# Mutating an antibody Fv against a PilZ domain-containing protein from Methylobacteriaceae

Target sequence: MSSHAGFPIDTPPTPGEVGLIAVDEHTSIGCWVHDISAQDVEIVVPDASLVPDVFMLTSSAKESIKVCRTLWRTDEMIGARQL

Starting heavy (HC) and light (LC) variable domains, each numbered sequentially: VH: QVQLPESGPRLVKPSETLSLTCSVSGESISNRWLIWTWIRQHPGKGLEWIGNIIYNGQTKYSPSLKTRLTISIDTSKNQFYLRLNSATAADTAVYYCARARAILIRGFLYPDGMDVWGQGTTVTVSS VL: DIVMTQSPLSLPVTPGEPASISCRSSQSPEDEIYEKLLDWYLQKPGQSPQLLIYLASNRASGVPDRFSGSGSGTYFTLKISRVEAEDVGVYYCMQEAEVPLTFGQGTKVEIK

Every structure and binding outcome here comes from prediction, not measurement.

## Round 1: HC L104F + LC N58V

In this binder, HC L104F + LC N58V greatly boosts predicted binding. HC L104, in CDR-H3, rests against target I9. Phenylalanine keeps that contact and the backbone hydrogen bond to target T74, while reaching target T11, P12, P13 and M77. LC 58, in CDR-L2, shifts from target W72 to L71. Both changes plausibly suit nonpolar surfaces, though their contributions cannot be separated. This design becomes the parent sequence, the best so far and the basis for comparison.

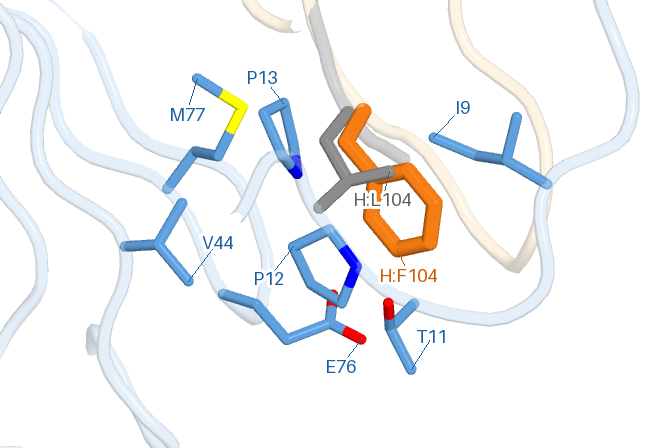
HC L104F with target I9, T11, P12, P13 and M77, showing the old side chain in gray, the new in orange and target residues in blue. Here and below, any dashes link polar atoms that lie close in one sampled model; the text follows the consensus of the predictions, so the two can differ.

## Round 2: HC L34A + HC F108L

Grafting HC L34A + HC F108L onto the parent sequence loosens its predicted grip. Alanine at HC 34, in CDR-H1, gives up leucine's contact with target H34. Leucine at HC 108 retains target H4, G6 and P8 but loses F7. The smaller side chains probably cover the target less well, and both are dropped.

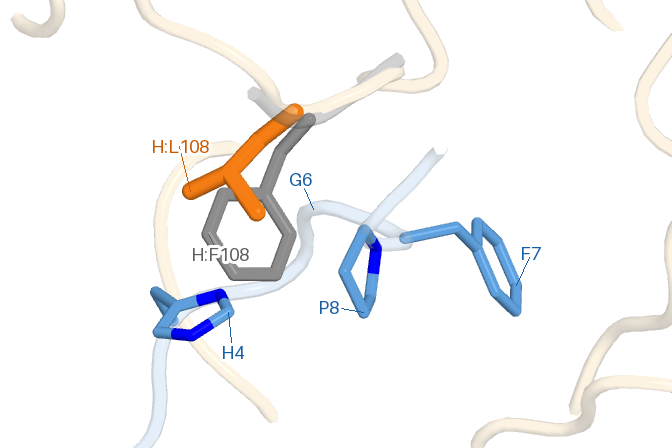
HC F108L beside target H4, G6, F7 and P8.

## Round 3: HC W33Q + HC L109K

The prediction for HC W33Q + HC L109K is strongly affinity-reducing. In the parent sequence, HC W33 spans a broad patch including target P13, H34, V44 and M77, while HC L109 sits against target I9 and P13. The variant yields no reliable bound structure, so its contacts cannot be read. Polar or charged groups likely suit these greasy sites poorly. Neither mutation is kept.

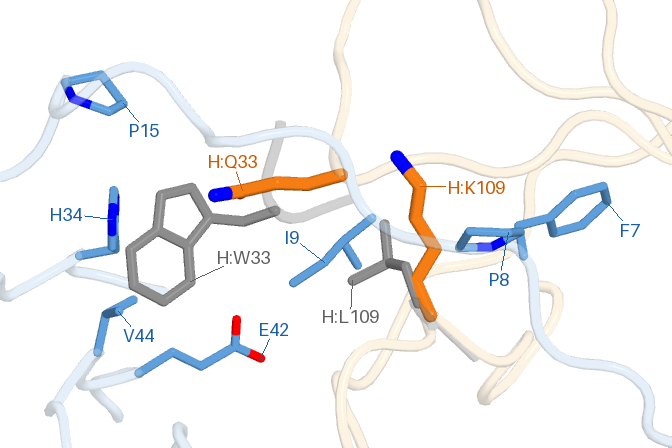
HC W33Q + HC L109K with target F7, I9, H34 and V44.

## Round 4: HC R32K + HC L109V

Put simply, HC R32K + HC L109V is expected to make this binder stick less tightly. HC R32 hydrogen-bonds to the target T14 backbone and touches P15, whereas lysine lies against target P13 instead. Valine at HC 109 keeps the backbone pairing with target F7 and contacts F7 and I9, but falls short of P13. Either change could be responsible, and the parent sequence stays.

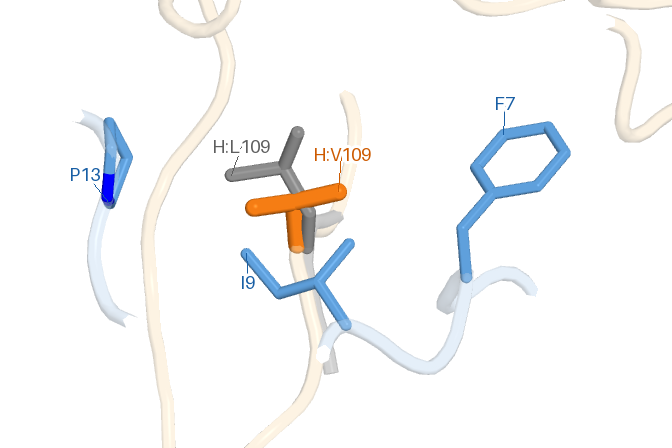
HC L109V near target F7, I9 and P13.

## Round 5: HC F104T + HC L109F

HC F104T + HC L109F seems to diminish modelled affinity. Threonine at HC 104 leaves target T11, P12 and P13, picking up V44 and E76. HC F109 and HC W33 also lose target P13. Uncovering this proline-rich stretch may outweigh the new contacts, and the pair is discarded.

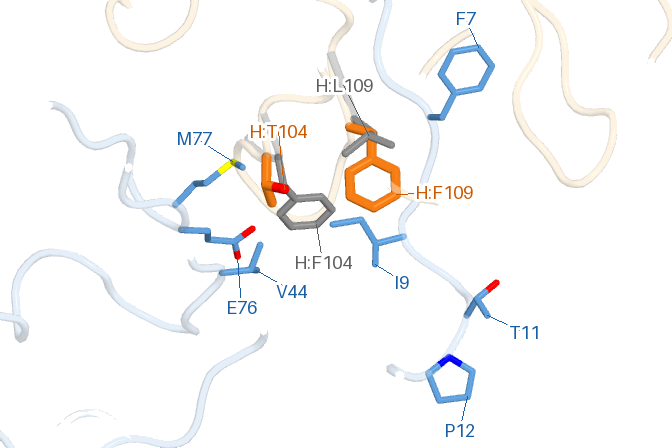
HC F104T + HC L109F among target F7, I9, T11, P12, V44 and E76.

## Round 6: HC L34E + HC F108L

In this binder, HC L34E + HC F108L sharply reduces predicted binding and is dropped. HC L108 again loses target F7, and glutamate at HC 34 only grazes target H34. The hydrogen bonds from HC R99 to the target I36 backbone and from HC Y110 to target H4 disappear. Since this variant differs from round 2 only at HC 34, glutamate appears less welcome there than alanine, perhaps because its charge is costly to bury.

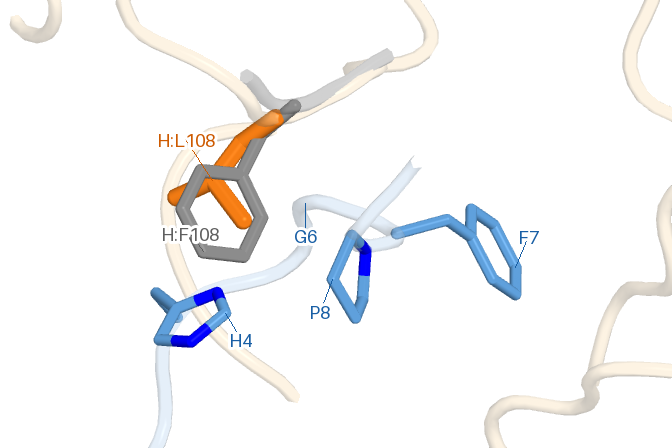
HC F108L alongside target H4, G6, F7 and P8.

## Round 7: HC L34F + HC A102T

Adding HC L34F + HC A102T to the parent sequence weakens its computed hold. The ring at HC 34 meets target I36 instead of H34, and HC R99 loses its hydrogen bond to the I36 backbone. HC 102 remains at the fringe of the interface. Leucine's shape may fit HC 34 better, so that extra bulk is no advantage. Neither change carries forward.

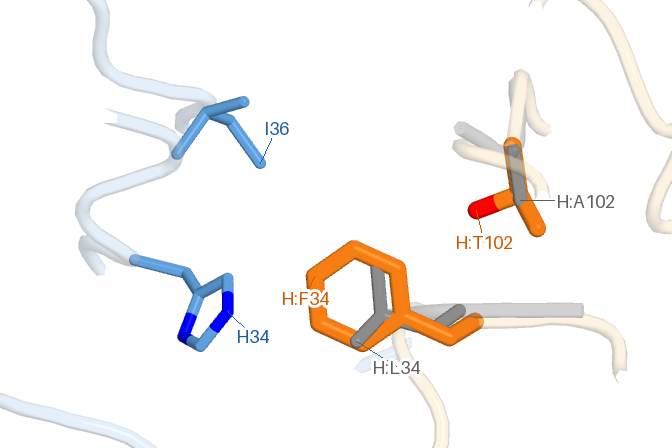
HC L34F + HC A102T with target H34 and I36.

## Round 8: HC W33F + HC Y110L

HC W33F + HC Y110L is predicted to be roughly affinity-neutral. Phenylalanine at HC 33 loses target W32, V33 and I43 but still covers P13, H34, E42, V44 and M77. Leucine at HC 110 stays against target H4, A5 and G6, without tyrosine's hydrogen bond to H4. Preserving the central packing appears sufficient. With no clear gain, the parent sequence stands.

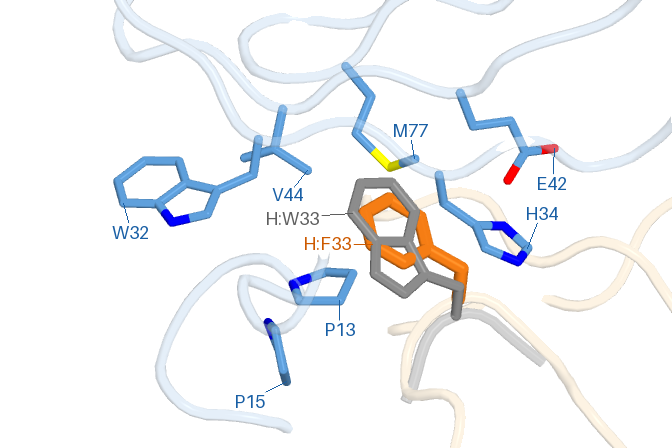
HC W33F facing target P13, H34, E42, V44 and M77.

## Round 9: HC G107D + LC Y54I

Put simply, HC G107D + LC Y54I makes the binder stick far less tightly in the prediction. HC 107 retains its backbone hydrogen bond with target I9, but now brings a negative charge near target D10. Isoleucine at framework position LC 54 hardly reaches target W72, which tyrosine lies against. Charge repulsion, lost glycine flexibility or lost aromatic packing could each contribute. Both mutations are dropped.

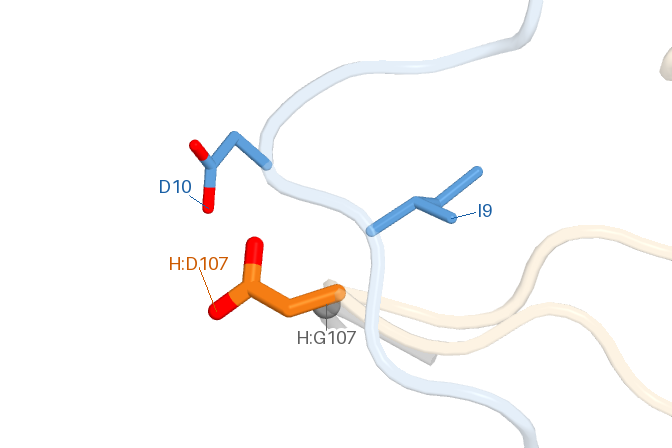
HC G107D next to target I9 and D10.

## Round 10: HC R32G + HC D112R

HC R32G + HC D112R seems to enhance computed affinity. HC D112, in CDR-H3, has no stable target contact, while arginine forms a salt bridge with target E42. Glycine at HC 32 surrenders arginine's contacts, but neighbouring HC W33 now hydrogen-bonds to the target T14 backbone and reaches P12. LC Y54 also gains a hydrogen bond to target W72. Complementary charge and a resettled CDR-H1 are both plausible causes, and the pair joins the parent sequence.

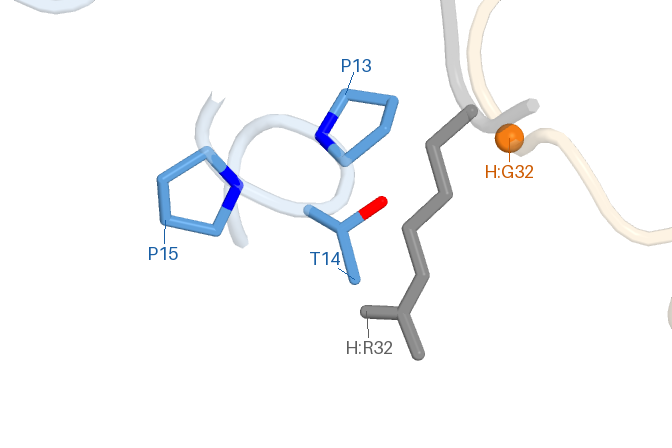
HC R32G beside target P13, T14 and P15.

## Round 11: LC L55R + LC R59K

In this binder, LC L55R + LC R59K lowers predicted binding. Arginine at LC 55 still touches target W72, but LC Y54 loses its hydrogen bond to W72 and LC V58 its contact with it. Lysine at LC 59 keeps both the backbone hydrogen bond to target R81 and the nearby like charge. A disturbed fit around the tryptophan may explain the loss. The parent sequence is unchanged.

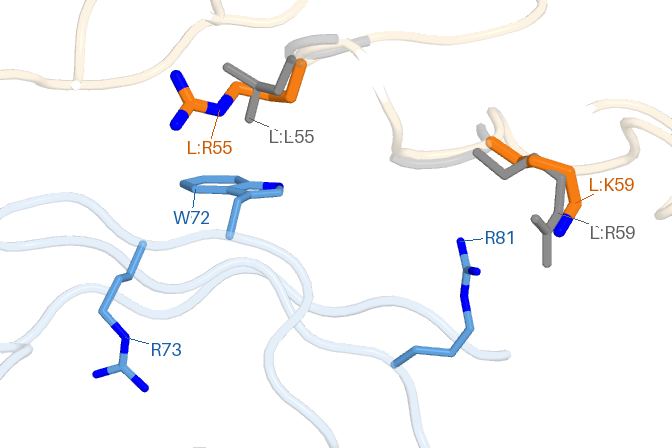
LC L55R + LC R59K with target W72, R73 and R81.

## Round 12: HC G107S + HC L109Y

Grafting HC G107S + HC L109Y onto the parent sequence slackens its modelled grip. Both positions keep their contacts, including the backbone bonds to target I9 and F7. However, HC F104 loses target T11 and P12, and HC W33 loses P12. The added bulk may displace neighbouring side chains, so even intact local contacts can hide a cost. Neither mutation is retained.

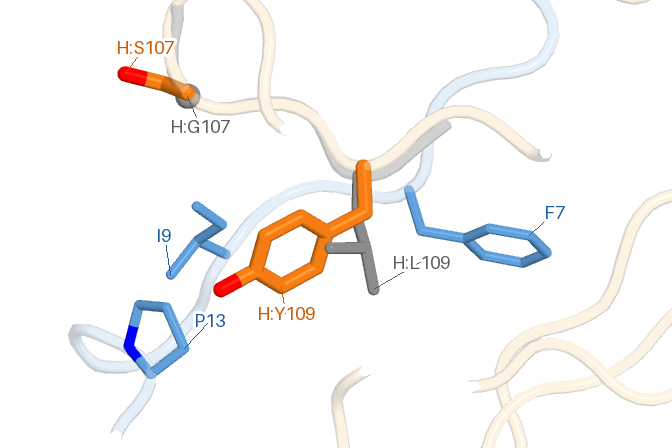
HC G107S + HC L109Y by target F7, I9 and P13.

## Round 13: HC K60R + LC E98Y

The computed verdict on HC K60R + LC E98Y is essentially affinity-neutral. Arginine at HC 60, in CDR-H2, keeps lysine's contact with target F7 and its hydrogen bond to the G6 backbone, but loses the bond to H4. Tyrosine at LC 98 settles against target H4, which glutamate only brushes. The changes may offset each other, and the parent sequence stays.

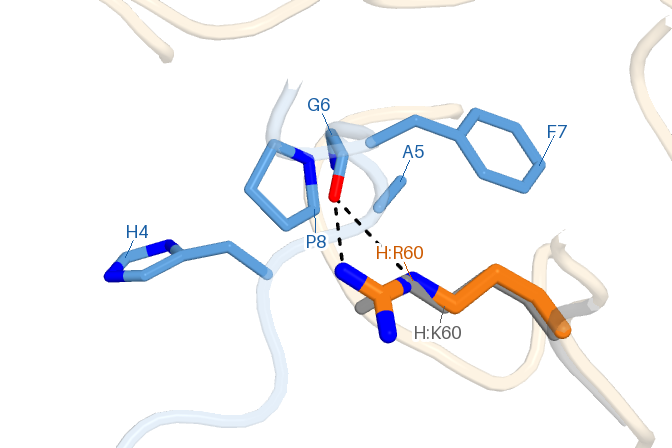
HC K60R near target H4, G6 and F7.

## Round 14: HC F104Y + HC F108Y

Put simply, HC F104Y + HC F108Y should leave the binder sticking about as before, according to the prediction. Both rings keep their main contacts, and HC Y104 adds hydrogen bonds to the backbone of target I9 and D10. These may merely repay the cost of stripping water from the hydroxyl. The phenylalanines remain.

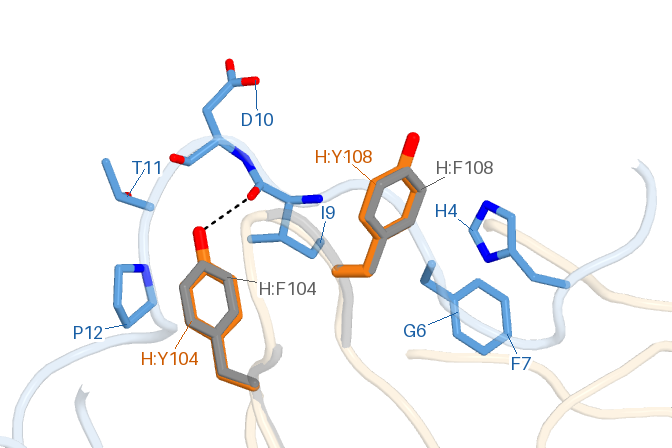
HC F104Y + HC F108Y along target H4, F7, I9, D10, T11 and P12.

## Round 15: HC I105T + LC L101Y

HC I105T + LC L101Y appears to raise predicted affinity. HC I105 only skims target T74, whereas threonine rests against it and hydrogen-bonds to target E76. In CDR-L3, tyrosine at LC 101 turns a marginal contact with target A5 into packing and a hydrogen bond to its backbone, although LC A97 loses its own bond there. Each hydroxyl finds a partner where the old side chain did little, which may explain the gain. Both enter the parent sequence.

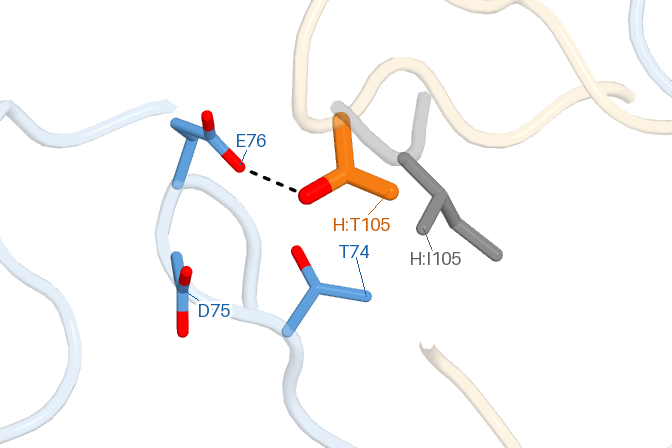
HC I105T with target T74, D75 and E76.

## Round 16: HC F108Y + HC M114I

In this binder, HC F108Y + HC M114I does not appreciably alter predicted binding. Tyrosine at HC 108 keeps target H4, G6 and P8 and adds F7, which phenylalanine no longer reaches in this parent sequence. HC 114 has no lasting target contact either way. As in round 14, either ring seems acceptable at HC 108. The pair is not adopted.

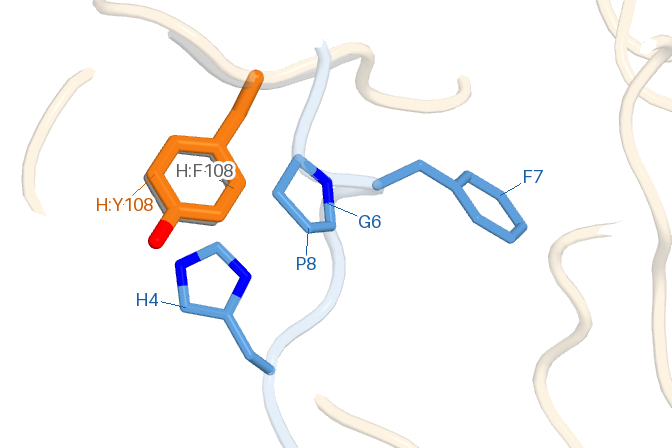
HC F108Y against target H4, G6, F7 and P8.

## Round 17: HC L109A + LC R59D

Placing HC L109A + LC R59D in the parent sequence loosens its expected grip. Aspartate at LC 59 removes the like charge near target R81 and keeps the backbone hydrogen bond, but forms no salt bridge. Alanine at HC 109 retains target I9 and loses P13. Lost packing may outweigh any electrostatic relief, and both are dropped.

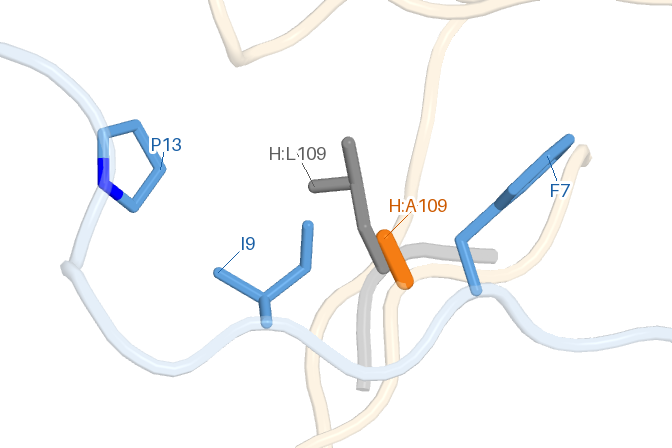
HC L109A with target F7, I9 and P13.

## The resulting design

The best design overall comes from round 15 and carries HC R32G + L104F + I105T + D112R with LC N58V + L101Y. It is predicted to bind far better than the start, with a confidently modelled interface.

Final sequence: VH: QVQLPESGPRLVKPSETLSLTCSVSGESISNGWLIWTWIRQHPGKGLEWIGNIIYNGQTKYSPSLKTRLTISIDTSKNQFYLRLNSATAADTAVYYCARARAIFTRGFLYPRGMDVWGQGTTVTVSS VL: DIVMTQSPLSLPVTPGEPASISCRSSQSPEDEIYEKLLDWYLQKPGQSPQLLIYLASVRASGVPDRFSGSGSGTYFTLKISRVEAEDVGVYYCMQEAEVPYTFGQGTKVEIK

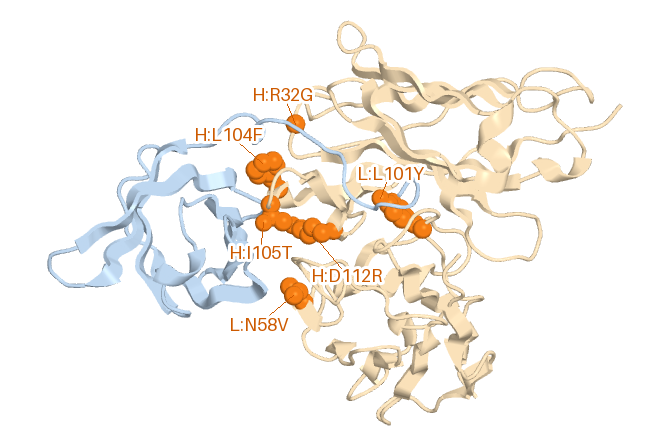
The final complex, with the target in pale blue, the binder in pale orange and side chains that differ from the start as orange spheres.

## What this target wants from a binder

Because mutations come in pairs, most single-position preferences are inferences. The predictions favor close packing along the target's N-terminal loop, with CDR-H3 pairing with the backbone of target F7 and I9 and CDR-H2 gathering around F7. They favor phenylalanine or tyrosine at HC 104 for target I9 to P12, and at HC 108 for target H4, G6 and P8. Glycine at HC 107 and leucine at HC 109 are worth preserving, since every variant replacing either fares worse.

On the target's strands, the predictions favor an aromatic HC 33 over H34, V44 and M77, leucine at HC 34, and LC Y54, L55 and V58 around target L71 and W72. Polar groups do best with a partner: HC R112 with target E42 (introduced alongside the small HC G32), HC R106 with target D75, HC T105 with target E76 and LC Y101 with the target A5 backbone.

The predictions argue against new charges at HC 34, 107 or 109 or LC 55, against giving up the rings at HC 33, 104 or 108 or LC 54, and against added bulk that pushes neighbours off the target's prolines.